Client: The target is a DUF4440 domain-containing protein from Actinomycetota: MNDTKQSAEDLAILAQLNNDYVHSDQFNDVQRFSEFLAEDFIVQTPGVTRNREEFLEYIAKPRPFKDLAVHDVNIRILSDVALIHARATYTMLDDGVHQEALYTDTYQKREGTWVCVAACAIAPGA

The starting nanobody, numbered sequentially rather than by an antibody scheme, is: DVQLVESGGGLVQPGGSLRLSCAASESGFSEIFMAWYRQGPGEQRELVAVINPGGDAGYADSVKGRFTISRDNAKNMVYLLMSNLRPEDTAVYYCNRVNGGPWGQGTQVTVSS

The two are predicted to dock like this:
């Protein structure tokens, strides 16, 4: 029996959304985020939870890091839900320290469109 | 820029098999989502299969169960094993990164009874 549940089209779309998330985070692309973040989006980082509006306001502020990149991207499609696991690397502007974070972002296919419903990141050394 | 060289195409009878290869000259290949596309006569290029860096794959409905995408990260190679070929699989096949360009020359697959 073949595993036929993973669509090439869905996998390609999710890969692009991950790239867009990373690019938008680095370059304050609030407009792009507004297009794919769900209205009920929640993001959690150590000690902080933000809803969609709070996150968009946060993204609009100057980013405290540079050279944001992602590695080891693993996309798992679970019916109409998808998980994107990856490792992010970046450099803090204030002290030049290189950082890593692990993240899992959750997408859901709603009315034929993948939207990001949740994001979670673990800080380095956590 | 990535250089992409597709090969392995040819003329085959319905029900036959072919294995396509794609050599990519790109640093960081092991972190890139790769894909096969095809373009039939008078048609738009369509996505056929995608493979993530870790080897998990997705397929277009028209080829599920018949085609298998794979990769060799040490050699910067992507493959497409095509089985139970049908006349409607006739097309020029291209590899690329997902949502990438520019394109290689592709490799012609012709399935003719």
């Amino acid at each position: 029996m073949n595993d036929t549940k993973q669509s090439a089209e869905d996998l390609a779309i999710l890969a692009q959304l991950n790239n867009d998330y990373v690019h938008s985070d680095q370059f304050n692309d609030v407009q792009r985020f507004s297009e794919f973040l769900a209205e009920d989006f929640i993001v959690q980082t150590p000690g902080v939870t933000r809803n969609r509006e709070e996150f968009l306001e946060y993204i609009a502020k100057p980013r405290p890091f540079k050279d944001l990149a992602v590695h080891d991207v693993n996309i798992r499609i679970l019916s109409d839900v998808a998980l994107i696991h990856a490792r992010a690397t970046y450099t803090m502007l204030d002290d030049g320290v290189h950082q890593e974070a692990l993240y899992t972002d959750t997408y859901q296919k709603r009315e034929g469109t993948w939207v990001c419903v949740a994001a979670c990141a673990i800080a380095p050394g956590a | 820029d990535v250089q992409l060289v597709e090969s392995g195409g040819g003329l085959v009878q319905p029900g036959g098999s072919l294995r396509l290869s794609c050599a990519a000259s790109e640093s960081g290949f092991s972190e890139i989502f790769m894909a096969w596309y095809r373009q039939g006569p008078g048609e738009q290029r369509e996505l056929v299969a995608v493979i993530n860096p870790g080897g998990d794959a997705g397929y277009a409905d028209s080829v599920k169960g018949r085609f298998t995408i794979s990769r060799d990260n040490a050699k910067n190679m992507v493959y497409l094993l095509m089985s139970n070929l049908r006349p409607e699989d006739t097309a020029v096949y291209y590899c690329n990164r997902v949502n990438g360009g520019p394109w290689g020359q592709g490799t012609q697959v012709t399935v003719s009874s």

Consultant: Every structure and outcome we discuss is computed, and none comes from measurement.

Client: Binder Tyr59, in CDR2, makes backbone-to-backbone hydrogen bonds with target Gln6 and Ala8. Tell me what Y59S does to affinity for the target.

Consultant: Lowers it sharply, the prediction says, and the mutant cannot be placed reliably. Serine offers the same backbone groups, so the large side chain may help hold them in position.

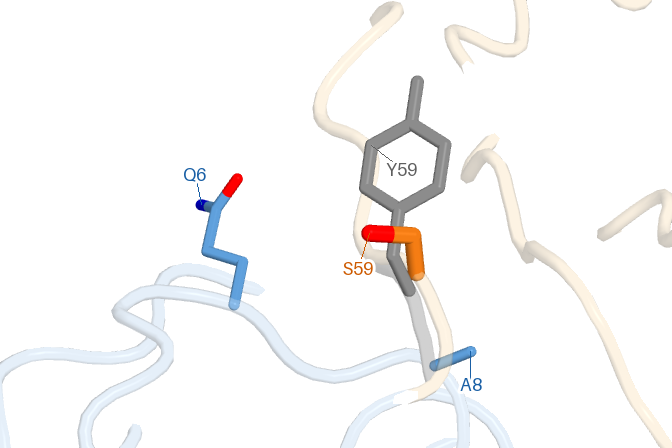
Y59S beside target Gln6 and Ala8, with the old side chain gray, the new one orange and target residues blue. Here and below, any dashes link polar atoms that lie close in one sampled model; only those that persist from model to model count as bonds in the text.

Client: Binder Gly28 and Ile32, in CDR1, have no lasting contact with the target. With G28N/I32L, is binding tightened or loosened?

Consultant: Tightened, by the look of the model, so this becomes the template for further mutations. Neither new residue engages the target. Binder Asn99 now rests against target Gln16, while binder Glu31 stops packing against target His71. The effect may be indirect, and neither mutation can be credited alone.

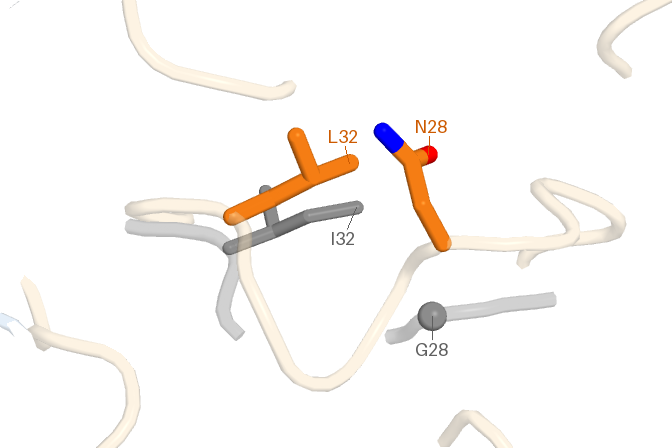
G28N/I32L, with no target residue near enough to draw.

Client: Binder Val50, in CDR2, lies against Ala8 and Leu11 of the target's helix. Any binding benefit from V50A?

Consultant: Yes, a predicted benefit, and it joins the template. Alanine keeps both contacts, and binder Asn52 gains a hydrogen bond to target Ile75's backbone. Binder Glu31 loses its bond to target His71, and binder Asn99 its packing with target Gln16. Removing valine's branch near the backbone may let CDR2 settle differently.

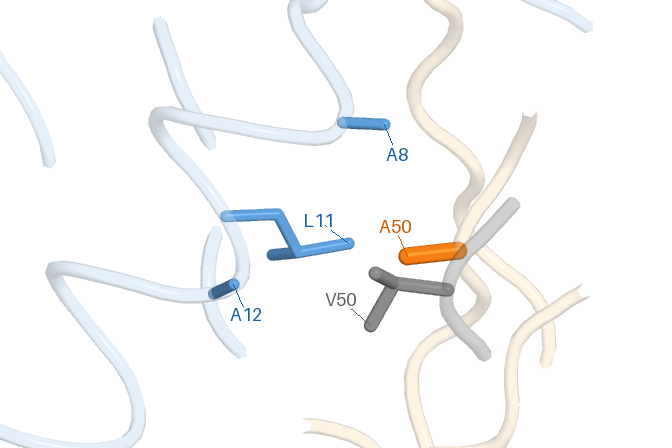
V50A with target Ala8, Leu11 and Ala12.

Client: Binder Phe33, in CDR1, nestles among target Leu11, Ala15, Val73 and Ile75. What does F33V do to affinity?

Consultant: Lowers it greatly in the prediction, leaving no dependable binding position. Valine is probably too short to span this hydrophobic patch between helix and strand.

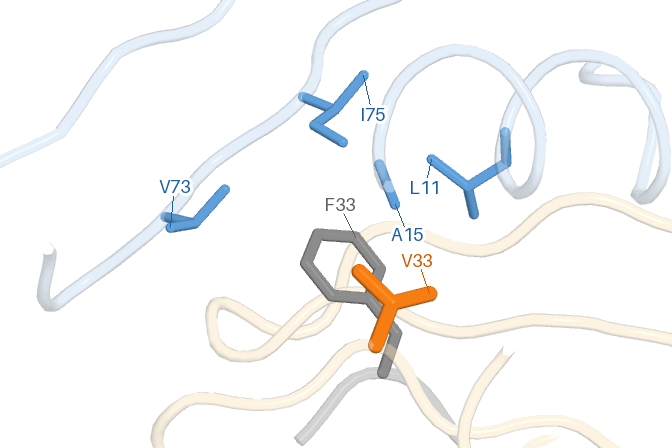
F33V with target Leu11, Ala15, Val73 and Ile75.

Client: Binder Asn52 touches target Asn74 and Ile75 and bonds to the latter's backbone. Does N52Q tighten or loosen binding?

Consultant: Tightens it greatly, as modelled, and the template takes it on. Glutamine keeps the bond and packing at target Ile75 while trading Asn74 for Leu11. Its extra methylene plausibly lets it reach helix and strand together.

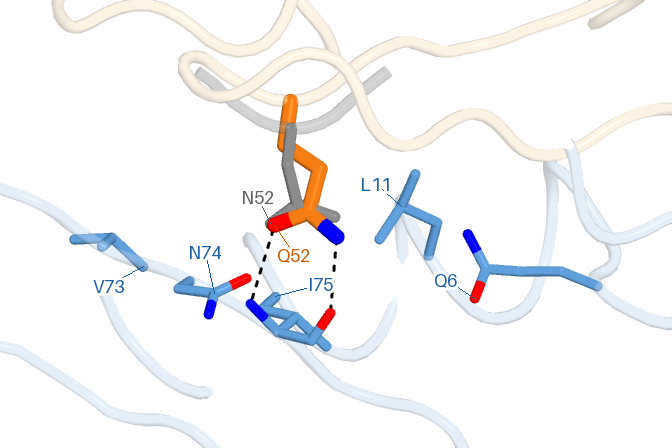
N52Q with target Leu11, Asn74 and Ile75 among its neighbours.

Client: Back to binder Phe33 on its hydrophobic patch. Any benefit from F33Y?

Consultant: None. It's a predicted liability. Tyrosine adds hydrogen bonds to the backbone of target Val73 and Ile75 but loses Leu11. Those bonds may not repay the lost packing and the cost of taking a hydroxyl out of water.

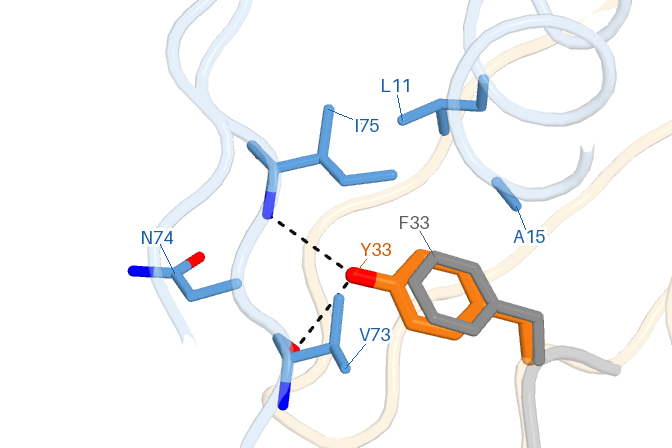
F33Y amid target Leu11, Ala15, Val73, Asn74 and Ile75.

Client: Binder Tyr59 pairs with the target's backbone, and binder Val98, in CDR3, touches target Ala12. Tell me what Y59F/V98Y does to affinity.

Consultant: Lowers it, by prediction. Phe59 keeps the pairing and adds target Thr4. Tyr98 covers target Ala12, Ala15 and Gln16, bonding to the last, but binder Asn99 loses its hydrogen bond to target Ala12's backbone. Bulk at 98 may displace its neighbour, though this pair alone cannot assign blame.

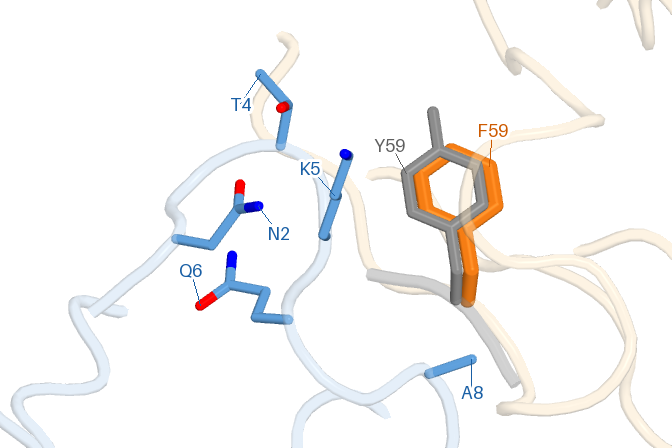
The Y59F half of the pair, near target Thr4, Gln6 and Ala8.

Client: Binder Gly58 only grazes target Gln6, Ser7, Ala8 and Leu11. With G58Q, is binding tightened or loosened?

Consultant: Loosened, going by the model. Glutamine presses against target Ser7, Ala8 and Leu11, but binder Ala57 and Tyr59 lose their backbone bonds to target Gln6, and binder Phe33 leaves target Ala15. A side chain here seems to wedge the backbones apart.

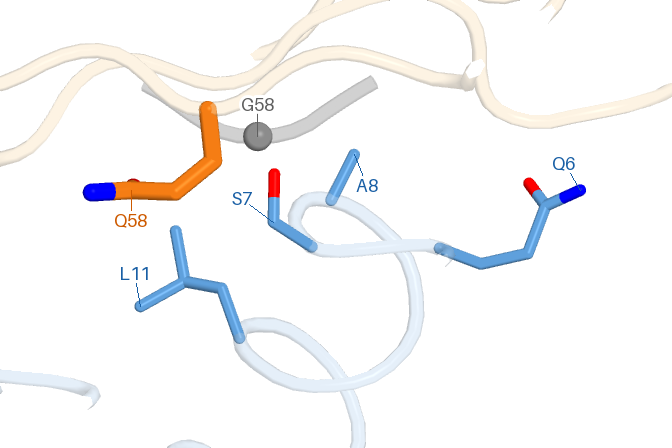
G58Q with target Gln6, Ser7, Ala8 and Leu11.

Client: Binder Ala57 bonds through its backbone to target Gln6. Any binding benefit from A57K?

Consultant: None, and it's expected to hurt. Lysine keeps that bond and reaches target Asp3, but binder Asp56 now sits near that same aspartate, and binder Phe33 loses target Leu11. Repulsion between the acids and poorer packing may outweigh the new contact.

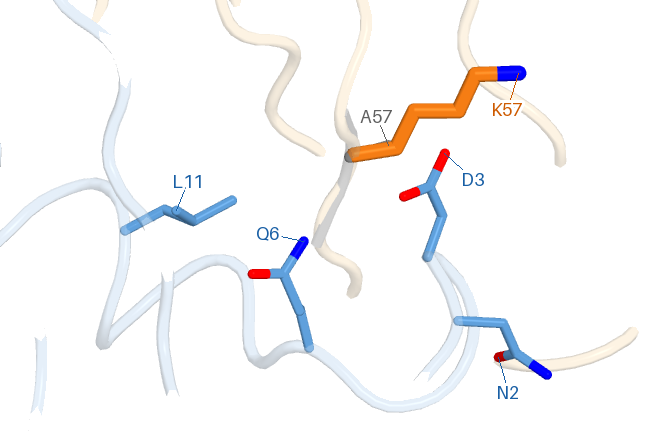
A57K with target Asn2, Asp3, Gln6 and Leu11.

Client: Binder Gly58 skims the start of the target's helix, and binder Val98 meets target Ala12. What does G58S/V98E do to affinity?

Consultant: Lowers it steeply, as computed, with no trustworthy complex emerging. Serine could crowd the backbone pairing, or glutamate could put charge against a nonpolar surface, but their shares are unknown.

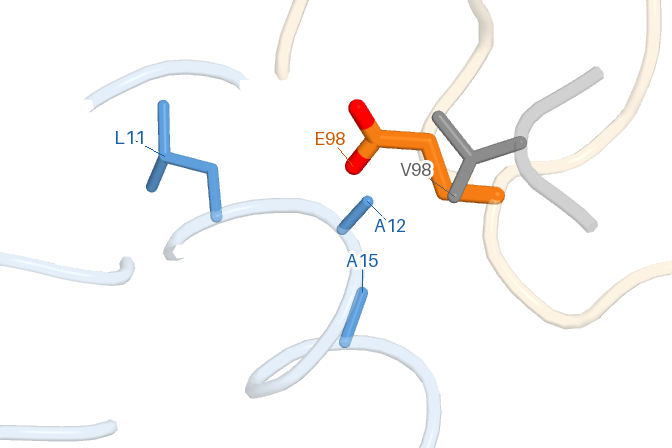
The V98E half of the pair, near target Leu11, Ala12 and Ala15.

Client: Take Y59F alone, where binder Tyr59 pairs with target Gln6 and Ala8. Tightened or loosened?

Consultant: Seemingly neither, in the model, so the template keeps tyrosine. Phenylalanine preserves the backbone bonds and touches target Thr4, suggesting the hydroxyl is dispensable. That points to V98Y as the likelier problem in Y59F/V98Y.

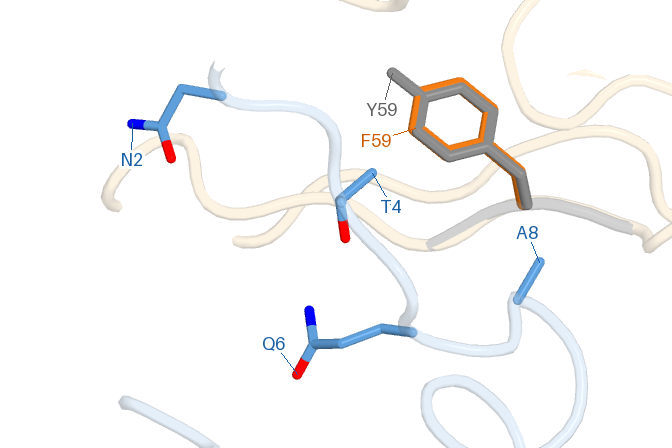
Y59F with target Asn2, Thr4, Gln6 and Ala8.

Client: Binder Phe33 covers the hydrophobic patch, while binder Gly58 just brushes the target. Any benefit from F33H/G58S?

Consultant: None. It's a large predicted liability, and the nanobody shifts. Of the patch, His33 keeps only target Val73, bonding to its backbone. Ser58 meets target Gln6 and Ala8, while binder Ala57 loses its bond to that glutamine. A more polar ring and a crowded backbone may both contribute.

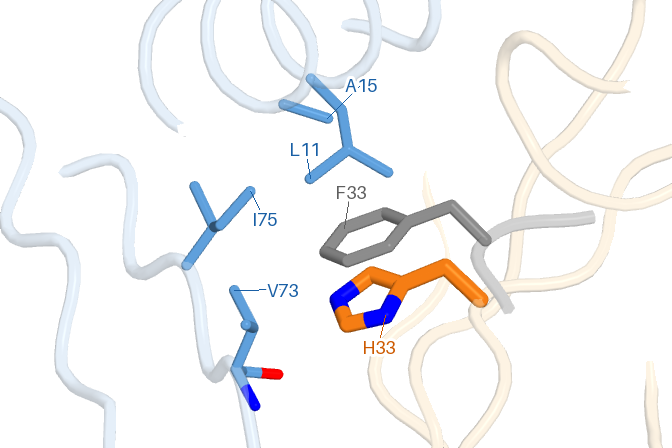
The F33H half of the pair, with target Leu11, Ala15, Val73 and Ile75.

Client: With binder Phe33 on that patch and binder Ala50 now touching only target Ala8, tell me what F33W/A50V does to affinity.

Consultant: Lowers predicted affinity considerably. Tryptophan touches the whole patch and valine reaches target Ala8 and Leu11, but binder Gln52 loses that leucine, and binder Lys64 its bond to target Lys5's backbone. The pair undoes an earlier gain and may overcrowd the site, though tryptophan's own effect is unresolved.

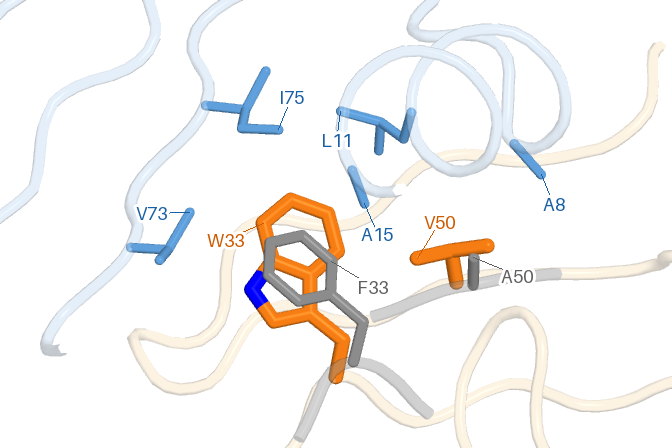
F33W/A50V with target Ala8, Leu11, Ala15, Val73 and Ile75.

Client: Staying with binder Ala50 against target Ala8, does A50L tighten or loosen binding?

Consultant: Apparently neither, by prediction, so alanine stays. Leucine adds target Leu11 and Ala12, but binder Phe33 and Gln52 both lose target Leu11. Binder Asn99 swaps its bond to target Ala12 for packing with Gln16. Gains and losses seem to cancel, so size alone doesn't govern this position.

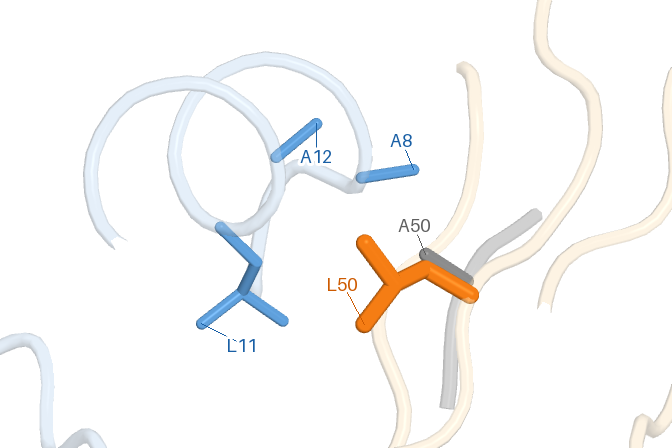
A50L with target Ala8, Leu11 and Ala12.

Client: Binder Glu31 has only a glancing contact with target His71. Any binding benefit from E31Y?

Consultant: None. It's a liability in the model. Tyrosine finds no stable partner, and although binder Lys64 gains packing with target Lys5, the contacts don't explain the decline.

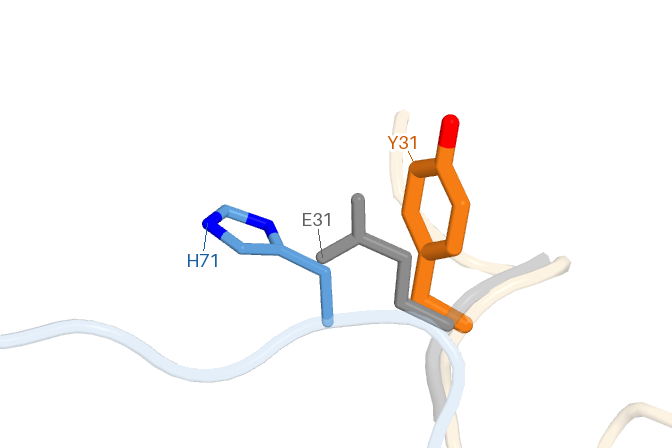
E31Y with target His71.

Client: Binder Asp56 lightly brushes target Gln6 and Leu11, and binder Tyr59 supplies the backbone pairing. What does D56E/Y59R do to affinity?

Consultant: Lowers it, as computed. Glu56 remains peripheral and Arg59 keeps the pairing, but binder Lys64 loses its bond to target Lys5. Arginine may be an imperfect substitute for a ring, though neither mutation is isolated.

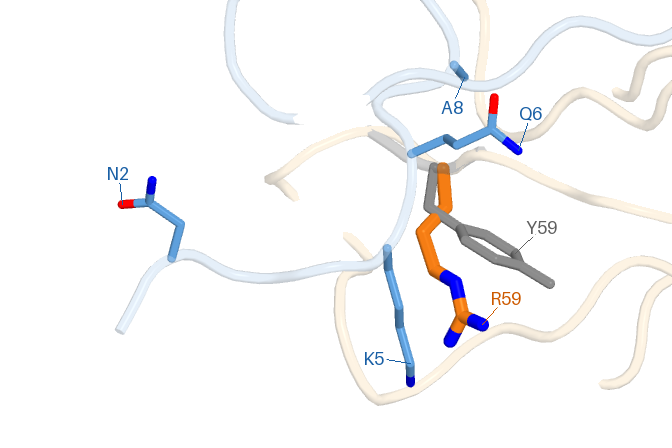
The Y59R half of the pair, near target Asn2, Lys5, Gln6 and Ala8.

Client: Binder Asn99, in CDR3, bonds to target Ala12's backbone. With N99H, is binding tightened or loosened?

Consultant: Seemingly neither, as modelled, and the template is unchanged. Histidine instead packs against target Gln16 and hydrogen-bonds to it, probably an even trade.

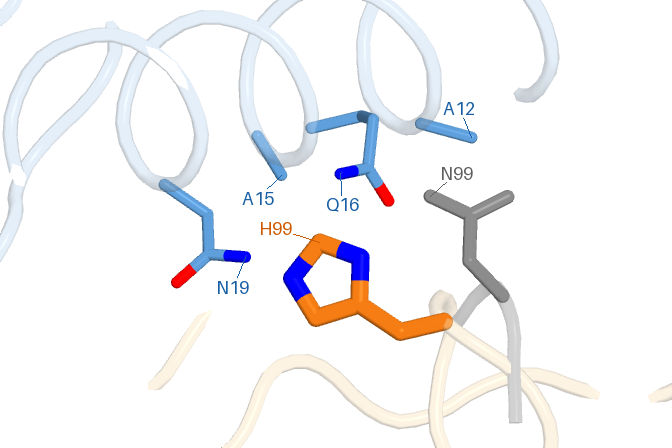
N99H with target Ala12, Ala15, Gln16 and Asn19.

Client: Binder Phe33 and Ala50 touch the target's hydrophobic patch and Ala8, respectively. Any benefit from F33Q/A50D?

Consultant: None. It's a severe predicted liability, with no credible docked arrangement. An amide and a carboxylate likely pay heavily for leaving water to face nonpolar side chains.

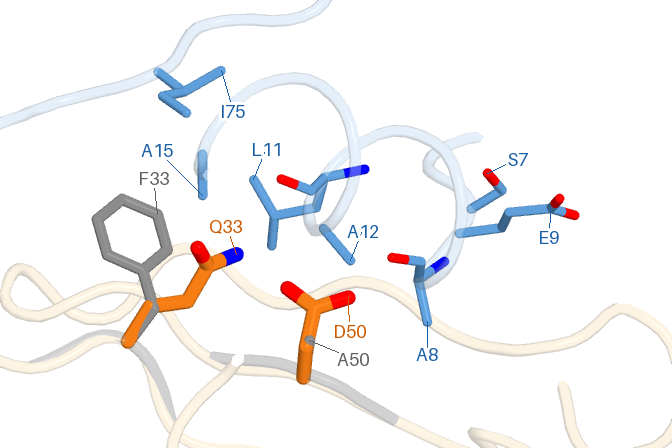
F33Q/A50D laid onto the template's pose, near target Ala8, Glu9, Leu11, Ala15 and Ile75.

Client: Which design comes out best, and what does this target want?

Consultant: The best carries G28N/I32L/V50A/N52Q, with a confidently modelled interface and far better predicted binding than the start: DVQLVESGGGLVQPGGSLRLSCAASESNFSELFMAWYRQGPGEQRELVAAIQPGGDAGYADSVKGRFTISRDNAKNMVYLLMSNLRPEDTAVYYCNRVNGGPWGQGTQVTVSS

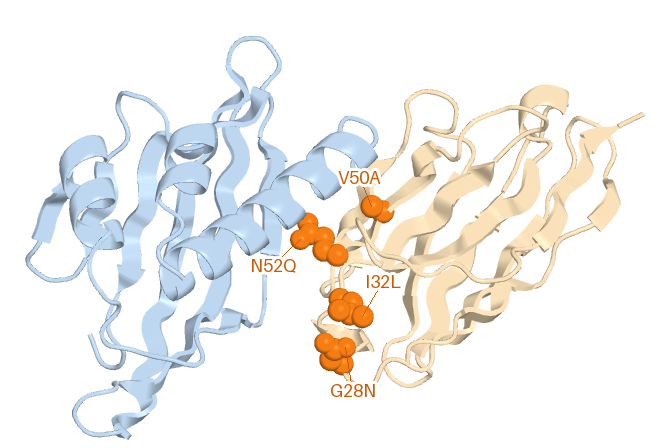
The final complex, with the target pale blue, the binder pale orange and the G28N/I32L/V50A/N52Q side chains as orange spheres.

The predictions favor phenylalanine at binder position 33, spanning target Leu11, Ala15, Val73 and Ile75, and glutamine at 52, linking target Leu11 to Ile75's backbone. They favor close backbone pairing of binder residues 57 to 59 with target Gln6 and Ala8, with alanine at 57, glycine at 58 and tyrosine or phenylalanine at 59. Facing the target's helix, alanine or leucine suits binder position 50, valine suits 98, and asparagine or histidine suits 99.

They argue against shrinking binder residue 33 or making it more polar, adding a side chain at 58, or putting serine at 59. Less certainly, since these come from paired mutations, they disfavor charge at 50 and bulk or charge at 98. Extra contacts seem to offer little when they cost the existing hydrophobic packing or backbone bonds.